# A nanobody on the helix-and-loop face of a DNA-deoxyinosine glycosylase

The surface covered by this binder joins two kinds of terrain. One is a helical stretch rich in charged side chains, with small nonpolar patches between them. The other is a set of loops, one of which offers its backbone for pairing. The target is a bacterial DNA-deoxyinosine glycosylase, and the binder is a nanobody, a single antibody domain that makes contact mainly through three loops, CDR1 to CDR3.

Target sequence: MQIHSFGPIVDENSKVLILGSIPGVKSLEKNQYYGHPRNQFWKIIYTMFDEKVEEDYEKKVRFLLTHKIALWDVVKSCYREGSLDSNIKKPEINDFGMLFSKYPNIKFIFFNGSKAEEIFKRKVDKELVRGKQLFRLPSTSPARAISFNEKLKYWMKIKEYLKE

Starting nanobody sequence: QVQLQESGGGLVQAGGSLRLSCAASGSILGLNSLGWYRQAPGKQRELVAAINSGGSTDYANSVKGRFTISRDNAANTVYLQMNSLKPEDTAVYYCNVLAGSEGGGYSLYWGQGTQVTVSS

Backbone model:
């Protein structure tokens, strides 16, 4: 069954890009990034800025963009049997050449989990990220078995690079 | 592409009123929430007010009861009525549009800003 990822959340002021691998089933159903109720992404983002999570998705998107954080996934489309990321077949990768050309202020790339990083480093031309810094963060997925506070410690690194 | 132009800023004494306008031009696709942000010298840009496509509004606590956001969809214009102005409202005010893009993406477009100065 063919899966297509969402378009990017991004504007000309974005400094940080957060990349997942591909949307999960609940996110696709809601047409929203990180839509699964047990995914900690939104809670982490808001807590990084000492704010409480908003319920309205438009407000979440505004929150990211006003903090100069862009959001995308590495995989544009693939064939997936069932719901497991290990069953991703024939991945087509999003056009990062176009993204970085159109949004040149993106300097810092943070991978939400190891799968996103693995695919990106294997499939995306290293010249496209010349002059950029890449970081891996613990996945916000409920399958990642570390505490919220431990995840938050790693994710707080984003704020350091927003100041640059 | 969306282009935004603010107007209505200026100098006013404390207790006074100003009405800011922001005209949007270009193609606005999908979700089009409109907002006003402000940035005082040495401060980060902060939300003042936003109004979504369904008319739901959101206000910063510091302006509730004094400021009113509204939109005229036929004119692609958002307004900010600012009453009972205080010196701490002094800032550059920016309008913006959160616009949907292909495949469920979003971009935020900003105006150039208009200066509001409230003297004591």
């Amino acid at each position: 069954m063919q899966i297509h990822s969402f378009g990017p959340i991004v504007d000309e002021n974005s400094k940080v890009l957060i990349l997942g691998s591909i949307p999960g089933v609940k996110s696709l159903e809601k047409n929203q990034y990180y839509g699964h109720p047990r995914n900690q992404f939104w809670k982490i983002i808001y807590t990084m800025f000492d704010e409480k999570v908003e319920e309205d998705y438009e407000k979440k998107v505004r929150f990211l963009l006003t903090h100069k954080i862009a959001l995308w996934d590495v995989v544009k489309s693939c064939y997936r049997e069932g719901s497991l990321d290990s069953n991703i077949k024939k991945p087509e990768i999003n056009d990062f050449g176009m993204l970085f050309s159109k949004y040149p202020n993106i300097k810092f790339i943070f991978f939400n989990g190891s799968k996103a990083e693995e695919i990106f480093k294997r499939k995306v031309d290293k010249e496209l990220v010349r002059g950029k810094q890449l970081f891996r963060l613990p996945s916000t997925s409920p399958a990642r078995a570390i505490s919220f506070n431990e995840k938050l410690k790693y994710w707080m690194k984003i704020k350091e690079y927003l100041k640059e | 592409q969306v282009q935004l132009q603010e107007s209505g800023g200026g100098l006013v004494q404390a207790g006074g009123s100003l009405r800011l306008s922001c005209a949007a031009s270009g193609s606005i696709l999908g979700l089009n929430s409109l907002g006003w942000y402000r940035q005082a010298p040495g401060k980060q840009r902060e939300l003042v007010a936003a109004i979504n496509s369904g008319g739901s509004t959101d206000y910063a606590n510091s302006v509730k009861g004094r400021f009113t956001i509204s939109r005229d969809n036929a004119a692609n214009t958002v307004y900010l009525q600012m009453n009972s102005l205080k010196p701490e409202d002094t800032a550059v005010y920016y309008c913006n549009v959160l616009a949907g893009s292909e495949g469920g993406g979003y971009s935020l477009y900003w105006g150039q800003g208009t200066q509001v100065t409230v003297s004591s």

Numbering runs sequentially along each chain. Every structure here is a model, and every verdict on binding is a prediction computed from a modelled interface, not a measurement.

On the target, the helical part includes Glu58, Lys59, Val61, Arg62 and Leu65, and the loops include Gly7 to Asp11. In the starting model, the binder's Ser33 and Asn96 hydrogen-bonded to Arg62, while its Asp58 formed a salt bridge with Lys59. In CDR3, Tyr106 paired backbone to backbone with Pro8 and Val10 and laid its ring against Ile9, Tyr57 and Val61. Leu98 and Leu108 added nonpolar contacts. Each variant below was compared with the incumbent, the best design up to that point.

## S33Y + Y106K

This variant changed Ser33 in CDR1 and Tyr106 in CDR3. Under S33Y + Y106K, the interface with the target was predicted to become much weaker, so the incumbent stayed. Tyr33 gave up the hydrogen bonds to Arg62 for one to Asp56. Lys106 kept the backbone pairing and gained a salt bridge with Glu58, but lost the packing on Ile9 and Tyr57. Probably a flexible charged chain was a poor substitute for an aromatic ring there.

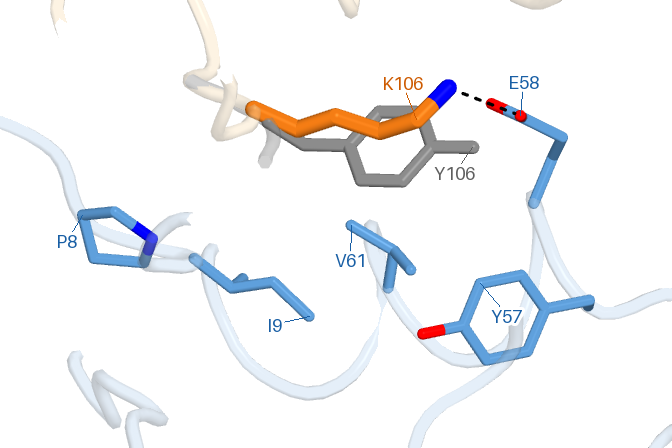
Close-up of Y106K, with the old side chain in gray, the new one in orange and target residues Pro8, Ile9, Tyr57, Glu58 and Val61 in blue. The close-ups each come from a single predicted structure, whose polar contacts are dashed; a bond that most other predictions lack is treated as absent in the text.

## G35Q + G105N

Two glycines were replaced, one in CDR1 and one in CDR3. The effect on target engagement was a predicted reduction relative to the incumbent, which was retained. Gln35 gained a hydrogen bond to Arg62, and Asn105 settled against Pro8, where the glycines had made only marginal contact. Asp58 lost its packing on Lys59. These contacts, mostly gains, do not explain the decline.

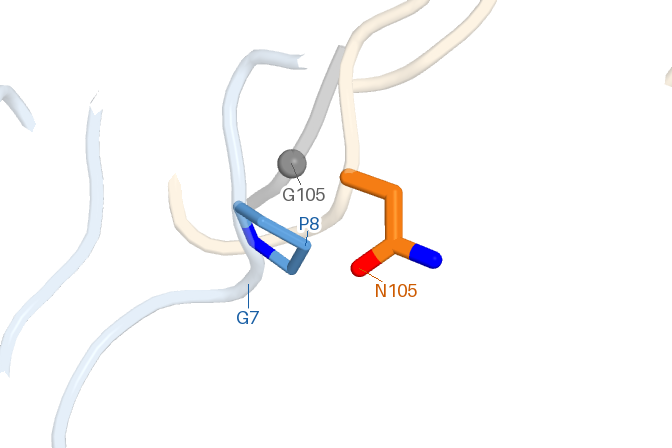
Close-up of G105N with target residues Gly7 and Pro8.

## G104L + L108M

Both edits lay in CDR3. The sequence containing G104L + L108M was predicted to bind the target more tightly, and it became the new incumbent. Leu104 packed on Phe6 and Asn31, which Gly104 could not reach. Met108 kept the old contact with Leu65 and added Asp11 and Arg62. A plausible reason is the added nonpolar contact from the two longer side chains, though their shares cannot be separated.

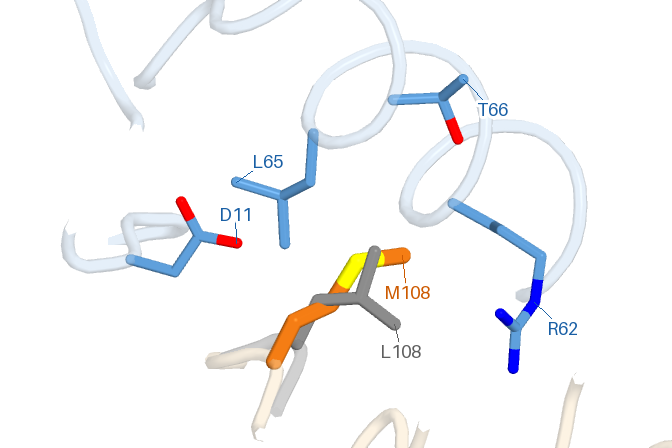
Close-up of L108M with target residues Asp11, Arg62, Leu65 and Thr66.

## S33T + S53Y

These edits enlarged one serine in CDR1 and another in CDR2. Scored against the incumbent, the variant was judged worse in predicted binding and was not carried forward. Ser33 had hydrogen-bonded to Arg62; Thr33 bonded to Glu58 instead. Ser53 had held Glu58 through both its backbone and its side chain, and Tyr53 made no lasting contact. The likely cost was the loss of these polar contacts, perhaps because tyrosine was too bulky for the space serine had filled.

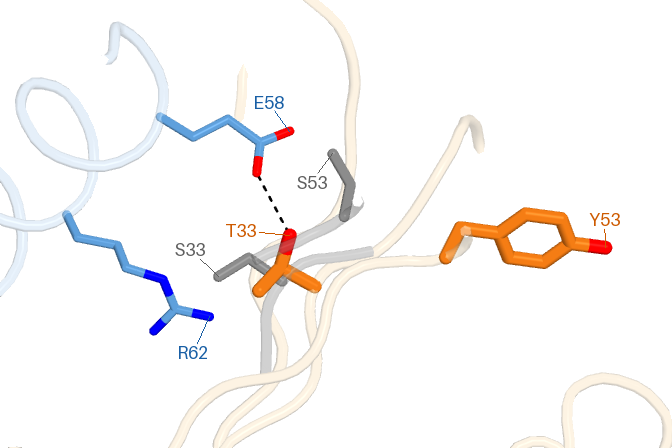
Close-up of S33T + S53Y with target residues Glu58 and Arg62.

## Y106H + M108L

This pair altered two neighbouring CDR3 contacts. Predicted binding of the target deteriorated severely, and the incumbent stood. His106 lost the backbone pairing and all the packing of Tyr106, leaving only a glancing touch on Leu65. Leu108 lost every contact Met108 had made, and the whole binder shifted in the model. Histidine's smaller, more polar ring may have anchored the loop poorly, but the leucine could have contributed.

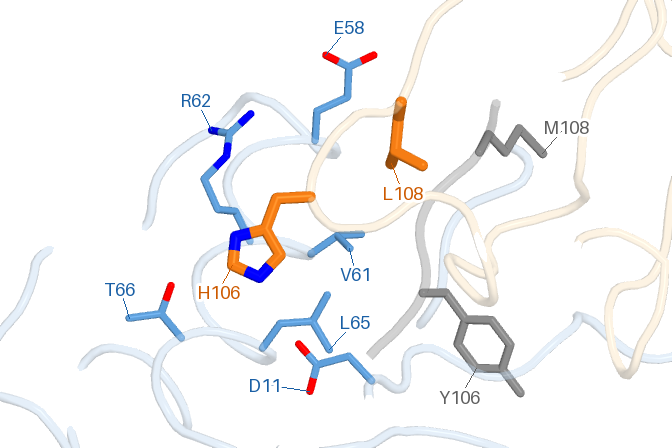
Close-up of Y106H + M108L, the old binder laid onto the new pose, with target residues Asp11, Glu58, Val61, Arg62, Leu65 and Thr66.

## S33H + L34S

Here two adjacent CDR1 residues changed. The variant was predicted to bind the target less avidly than the incumbent, which remained in place. His33 preserved both hydrogen bonds to Arg62 and added packing on Glu58, while residue 34 touched Arg62 only lightly before and after. The visible loss was at the binder's Tyr37, which let go of Arg62 and Thr66. The larger histidine may have disturbed that neighbouring contact, though L34S could equally be involved.

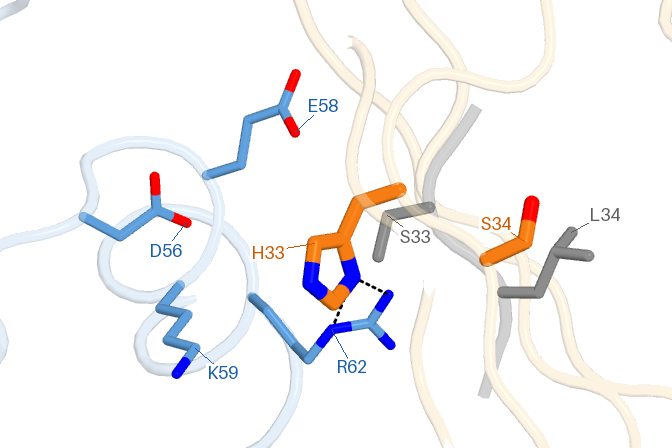
Close-up of S33H + L34S with target residues Asp56, Glu58, Lys59 and Arg62.

## Y106W + S107K

Next came a larger aromatic ring at 106 and a positive charge at 107. Under Y106W + S107K, the interface was predicted to become neither clearly stronger nor weaker, and the incumbent was kept. Trp106 retained the backbone pairing and the packing of Tyr106, adding Glu58. Lys107 lost the side-chain hydrogen bond to the backbone of Val10 and sat near the target's Lys102, a like charge. The ring's good fit may have offset that cost.

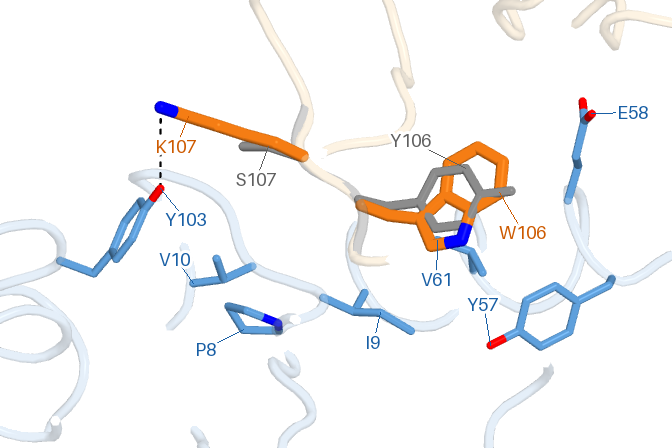
Close-up of Y106W + S107K with target residues Pro8, Ile9, Val10, Tyr57, Glu58, Val61 and Tyr103.

## L34A + S101D + G105A + M108L

This variant spread four edits over CDR1 and CDR3. Its effect on target engagement was a large predicted reduction relative to the incumbent, which was unchanged. Leu108 kept Leu65 but lost the contacts of Met108 with Asp11 and Arg62. Ala105 gained packing on Gly7 and Pro8, Asp101 made no lasting contact, and Ala34 still only grazed Arg62. The shorter reach at 108 may have contributed, but the four edits cannot be told apart.

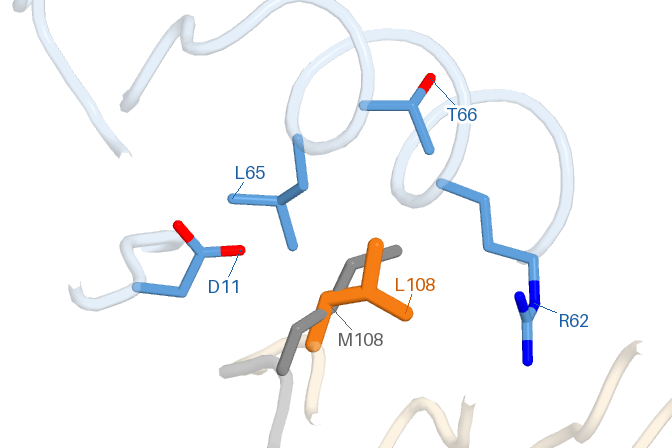
Close-up of M108L with target residues Asp11, Arg62, Leu65 and Thr66.

## L34E + N96K

Two charged residues entered, one in CDR1 and one in CDR3. The sequence containing L34E + N96K was predicted to bind the target far more loosely, and it was set aside. Asn96 had hydrogen-bonded to Arg62. No reliable placement emerged for the variant, so its new contacts cannot be read. Lysine would bring a positive charge towards Arg62, a plausible source of repulsion, but the effect of Glu34 remains unresolved.

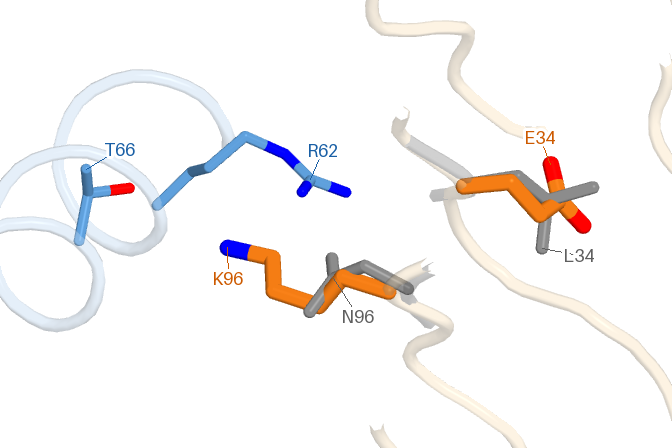
Close-up of N96K + L34E, the variant laid onto the earlier design's pose, with target residues Arg62 and Thr66.

## L34V + G35S + N52V + G105A

These four edits were small changes across all three CDRs. Scored against the incumbent, the variant was judged worse in predicted binding, so none was adopted. Ala105 again packed on Gly7 and Pro8, and Met108 gained Thr66. Against this, Ser33 lost its backbone hydrogen bond to Arg62, and Tyr37 lost its contacts with Thr66. Subtle rearrangement of CDR1 is one possible reason, but no single edit can be blamed.

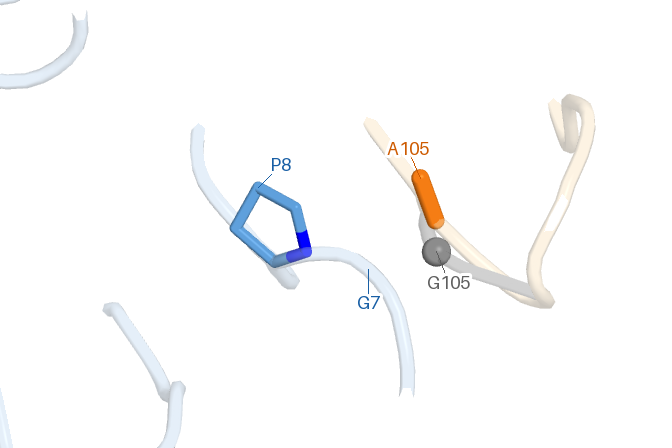
Close-up of G105A with target residues Gly7 and Pro8.

## G103R + Y106F

This variant put arginine at 103 and removed the hydroxyl of Tyr106. Predicted binding of the target remained comparable, and the incumbent was retained. Arg103 kept the backbone pairing with Gly7. Phe106 kept its own backbone pairing and its packing on Ile9 and Val61, losing only Tyr57. Most of the work at 106 was therefore probably done by the ring and the backbone, not the hydroxyl.

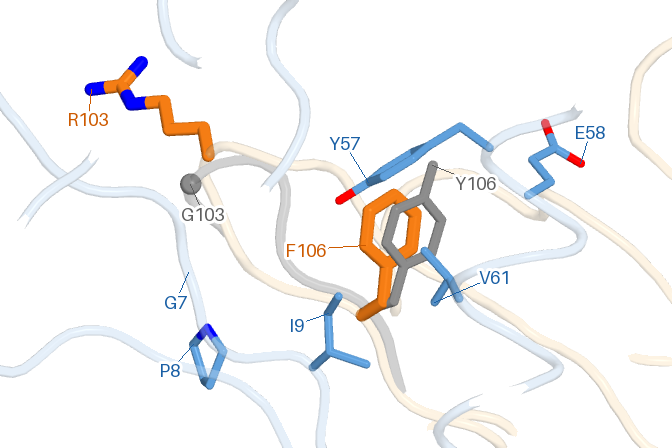
Close-up of Y106F + G103R with target residues Gly7, Pro8, Ile9, Tyr57, Glu58 and Val61.

## N32T + N52T + L104G + S107L

Four positions changed, including a return to glycine at 104. The variant was predicted to bind the target more avidly than the incumbent, and it took over that role. Thr52 packed on Glu58 and Lys59, which Asn52 had scarcely met, and Ser56 gained a hydrogen bond to Lys59. Gly104 gave up the packing on Phe6 and Asn31, and Leu107 lost the hydrogen bond to Val10. The better CDR2 contact may have outweighed these losses.

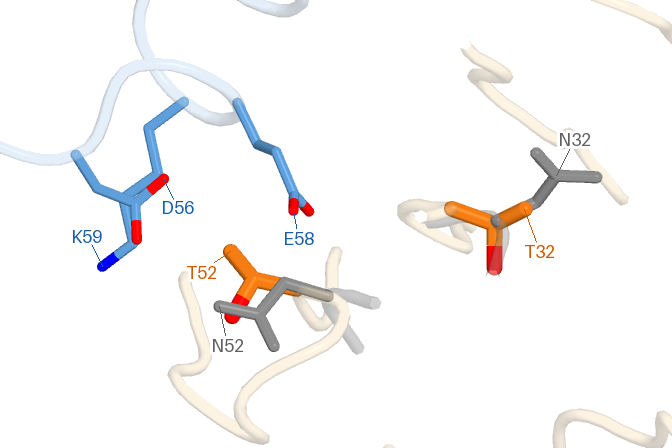
Close-up of N52T + N32T with target residues Asp56, Glu58 and Lys59.

## S56D + L98E

Both edits introduced acidic side chains, in CDR2 and CDR3. Under S56D + L98E, the interface was predicted to become much weaker, and the incumbent held. Leu98 had packed on Val61 and Arg62; in a different pose, Glu98 formed salt bridges with the target's Lys121 and Arg136. Asp56 lost the hydrogen bond to Lys59. Glutamate's attraction to basic residues elsewhere may have favoured the move, though the pair was not separated.

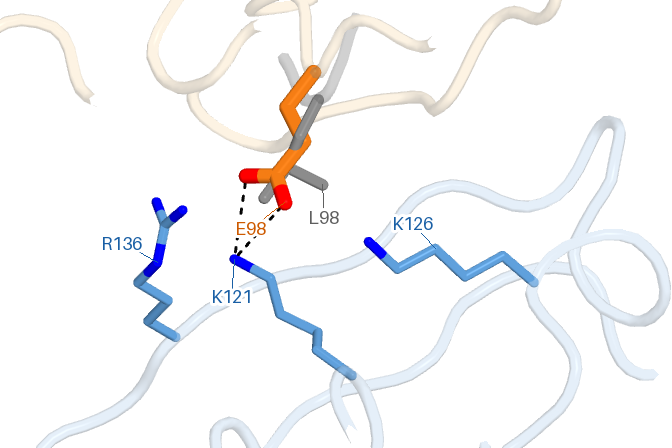
Close-up of L98E, the old binder laid onto the new pose, with target residues Lys121, Lys126 and Arg136.

## A99L + G103D

These CDR3 edits added a nonpolar side chain at 99 and an acid at 103. The effect on target engagement was a predicted improvement relative to the incumbent, and the variant replaced it. Yet residue 99 made no lasting contact before or after, and Asp103 kept the same backbone pairing with Gly7. The contacts do not explain the gain.

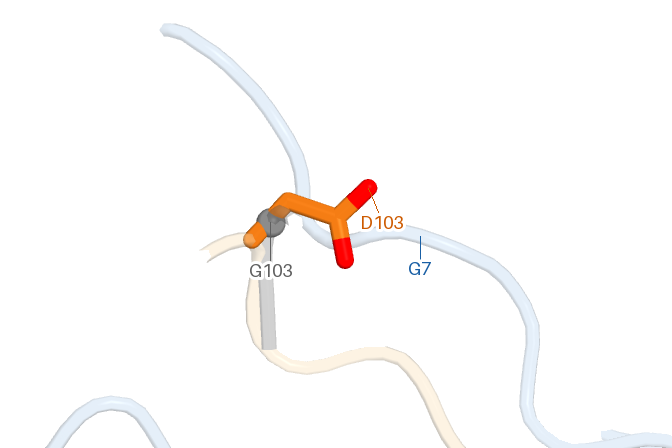
Close-up of G103D with target residue Gly7.

## S53T + N96V + D103S + L107Y

This variant changed one CDR2 and three CDR3 positions. Its sequence was predicted to bind the target far more loosely, so the incumbent was left intact. Val96 lost the hydrogen bond to Arg62, and Thr53 lost both hydrogen bonds to Glu58. Ser103 kept its backbone pairing, while Tyr107 broadened its packing to Pro8 and Tyr103. The lost polar contacts probably outweighed that gain; valine's side chain cannot form hydrogen bonds.

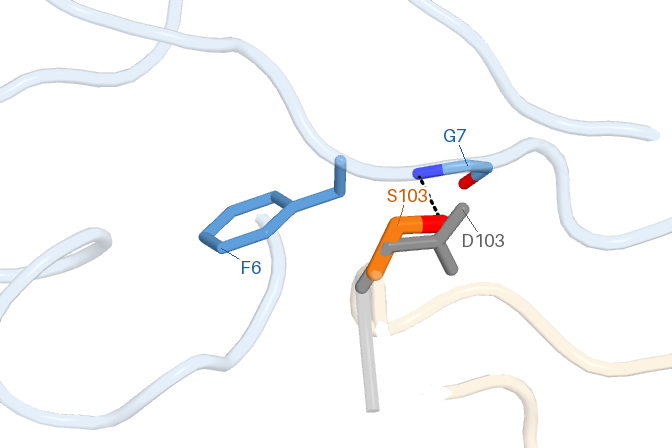
Close-up of D103S with target residues Phe6 and Gly7.

## The best design and what this target wants

The best design was the variant that introduced A99L + G103D, built on the earlier gains. It was predicted to bind far better than the starting nanobody.

Best design sequence: QVQLQESGGGLVQAGGSLRLSCAASGSILGLTSLGWYRQAPGKQRELVAAITSGGSTDYANSVKGRFTISRDNAANTVYLQMNSLKPEDTAVYYCNVLLGSEDGGYLMYWGQGTQVTVSS

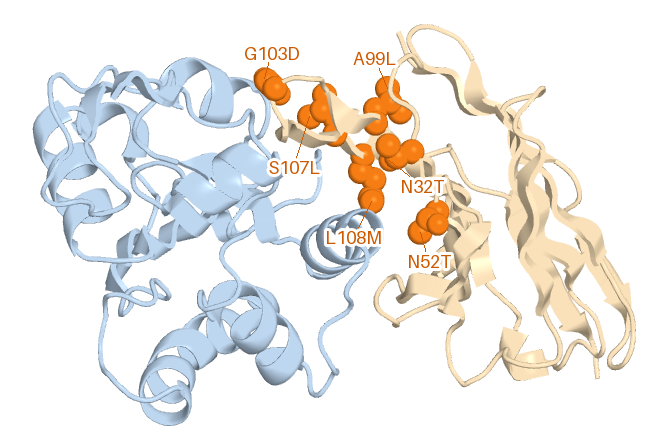
The whole final complex, with the target in pale blue, the binder in pale orange and the side chains that differ from the start as orange spheres.

The predictions favored a broad, mostly uncharged aromatic ring at binder position 106, set against Ile9 and Val61 with its backbone paired to Pro8 and Val10. Tyrosine, tryptophan and phenylalanine all appeared in variants that held their ground or better; lysine and histidine appeared only in much weaker ones. At 108, methionine was favored over leucine for its reach to Asp11, Arg62 and Leu65, although other edits always accompanied the exchange.

Around Arg62 and Glu58, small polar residues looked safest: Ser33, Ser53 and Asn96. Every replacement tried at these positions came in a weaker variant, but never alone. Leu98 suited the nonpolar patch at Val61, and an acid there is best avoided. Thr52 was a promising partner for Glu58 and Lys59. Glycine at 35 and 105 also seemed worth keeping, since added contacts there never accompanied a gain.

Positions 103, 104 and 107 were more permissive. Pairing with Gly7 survived every side chain tried at 103, so it cannot explain the differences between them. The broader lesson is to protect the central ring and the polar contacts with Arg62 and Glu58 before seeking extra contacts at the edge.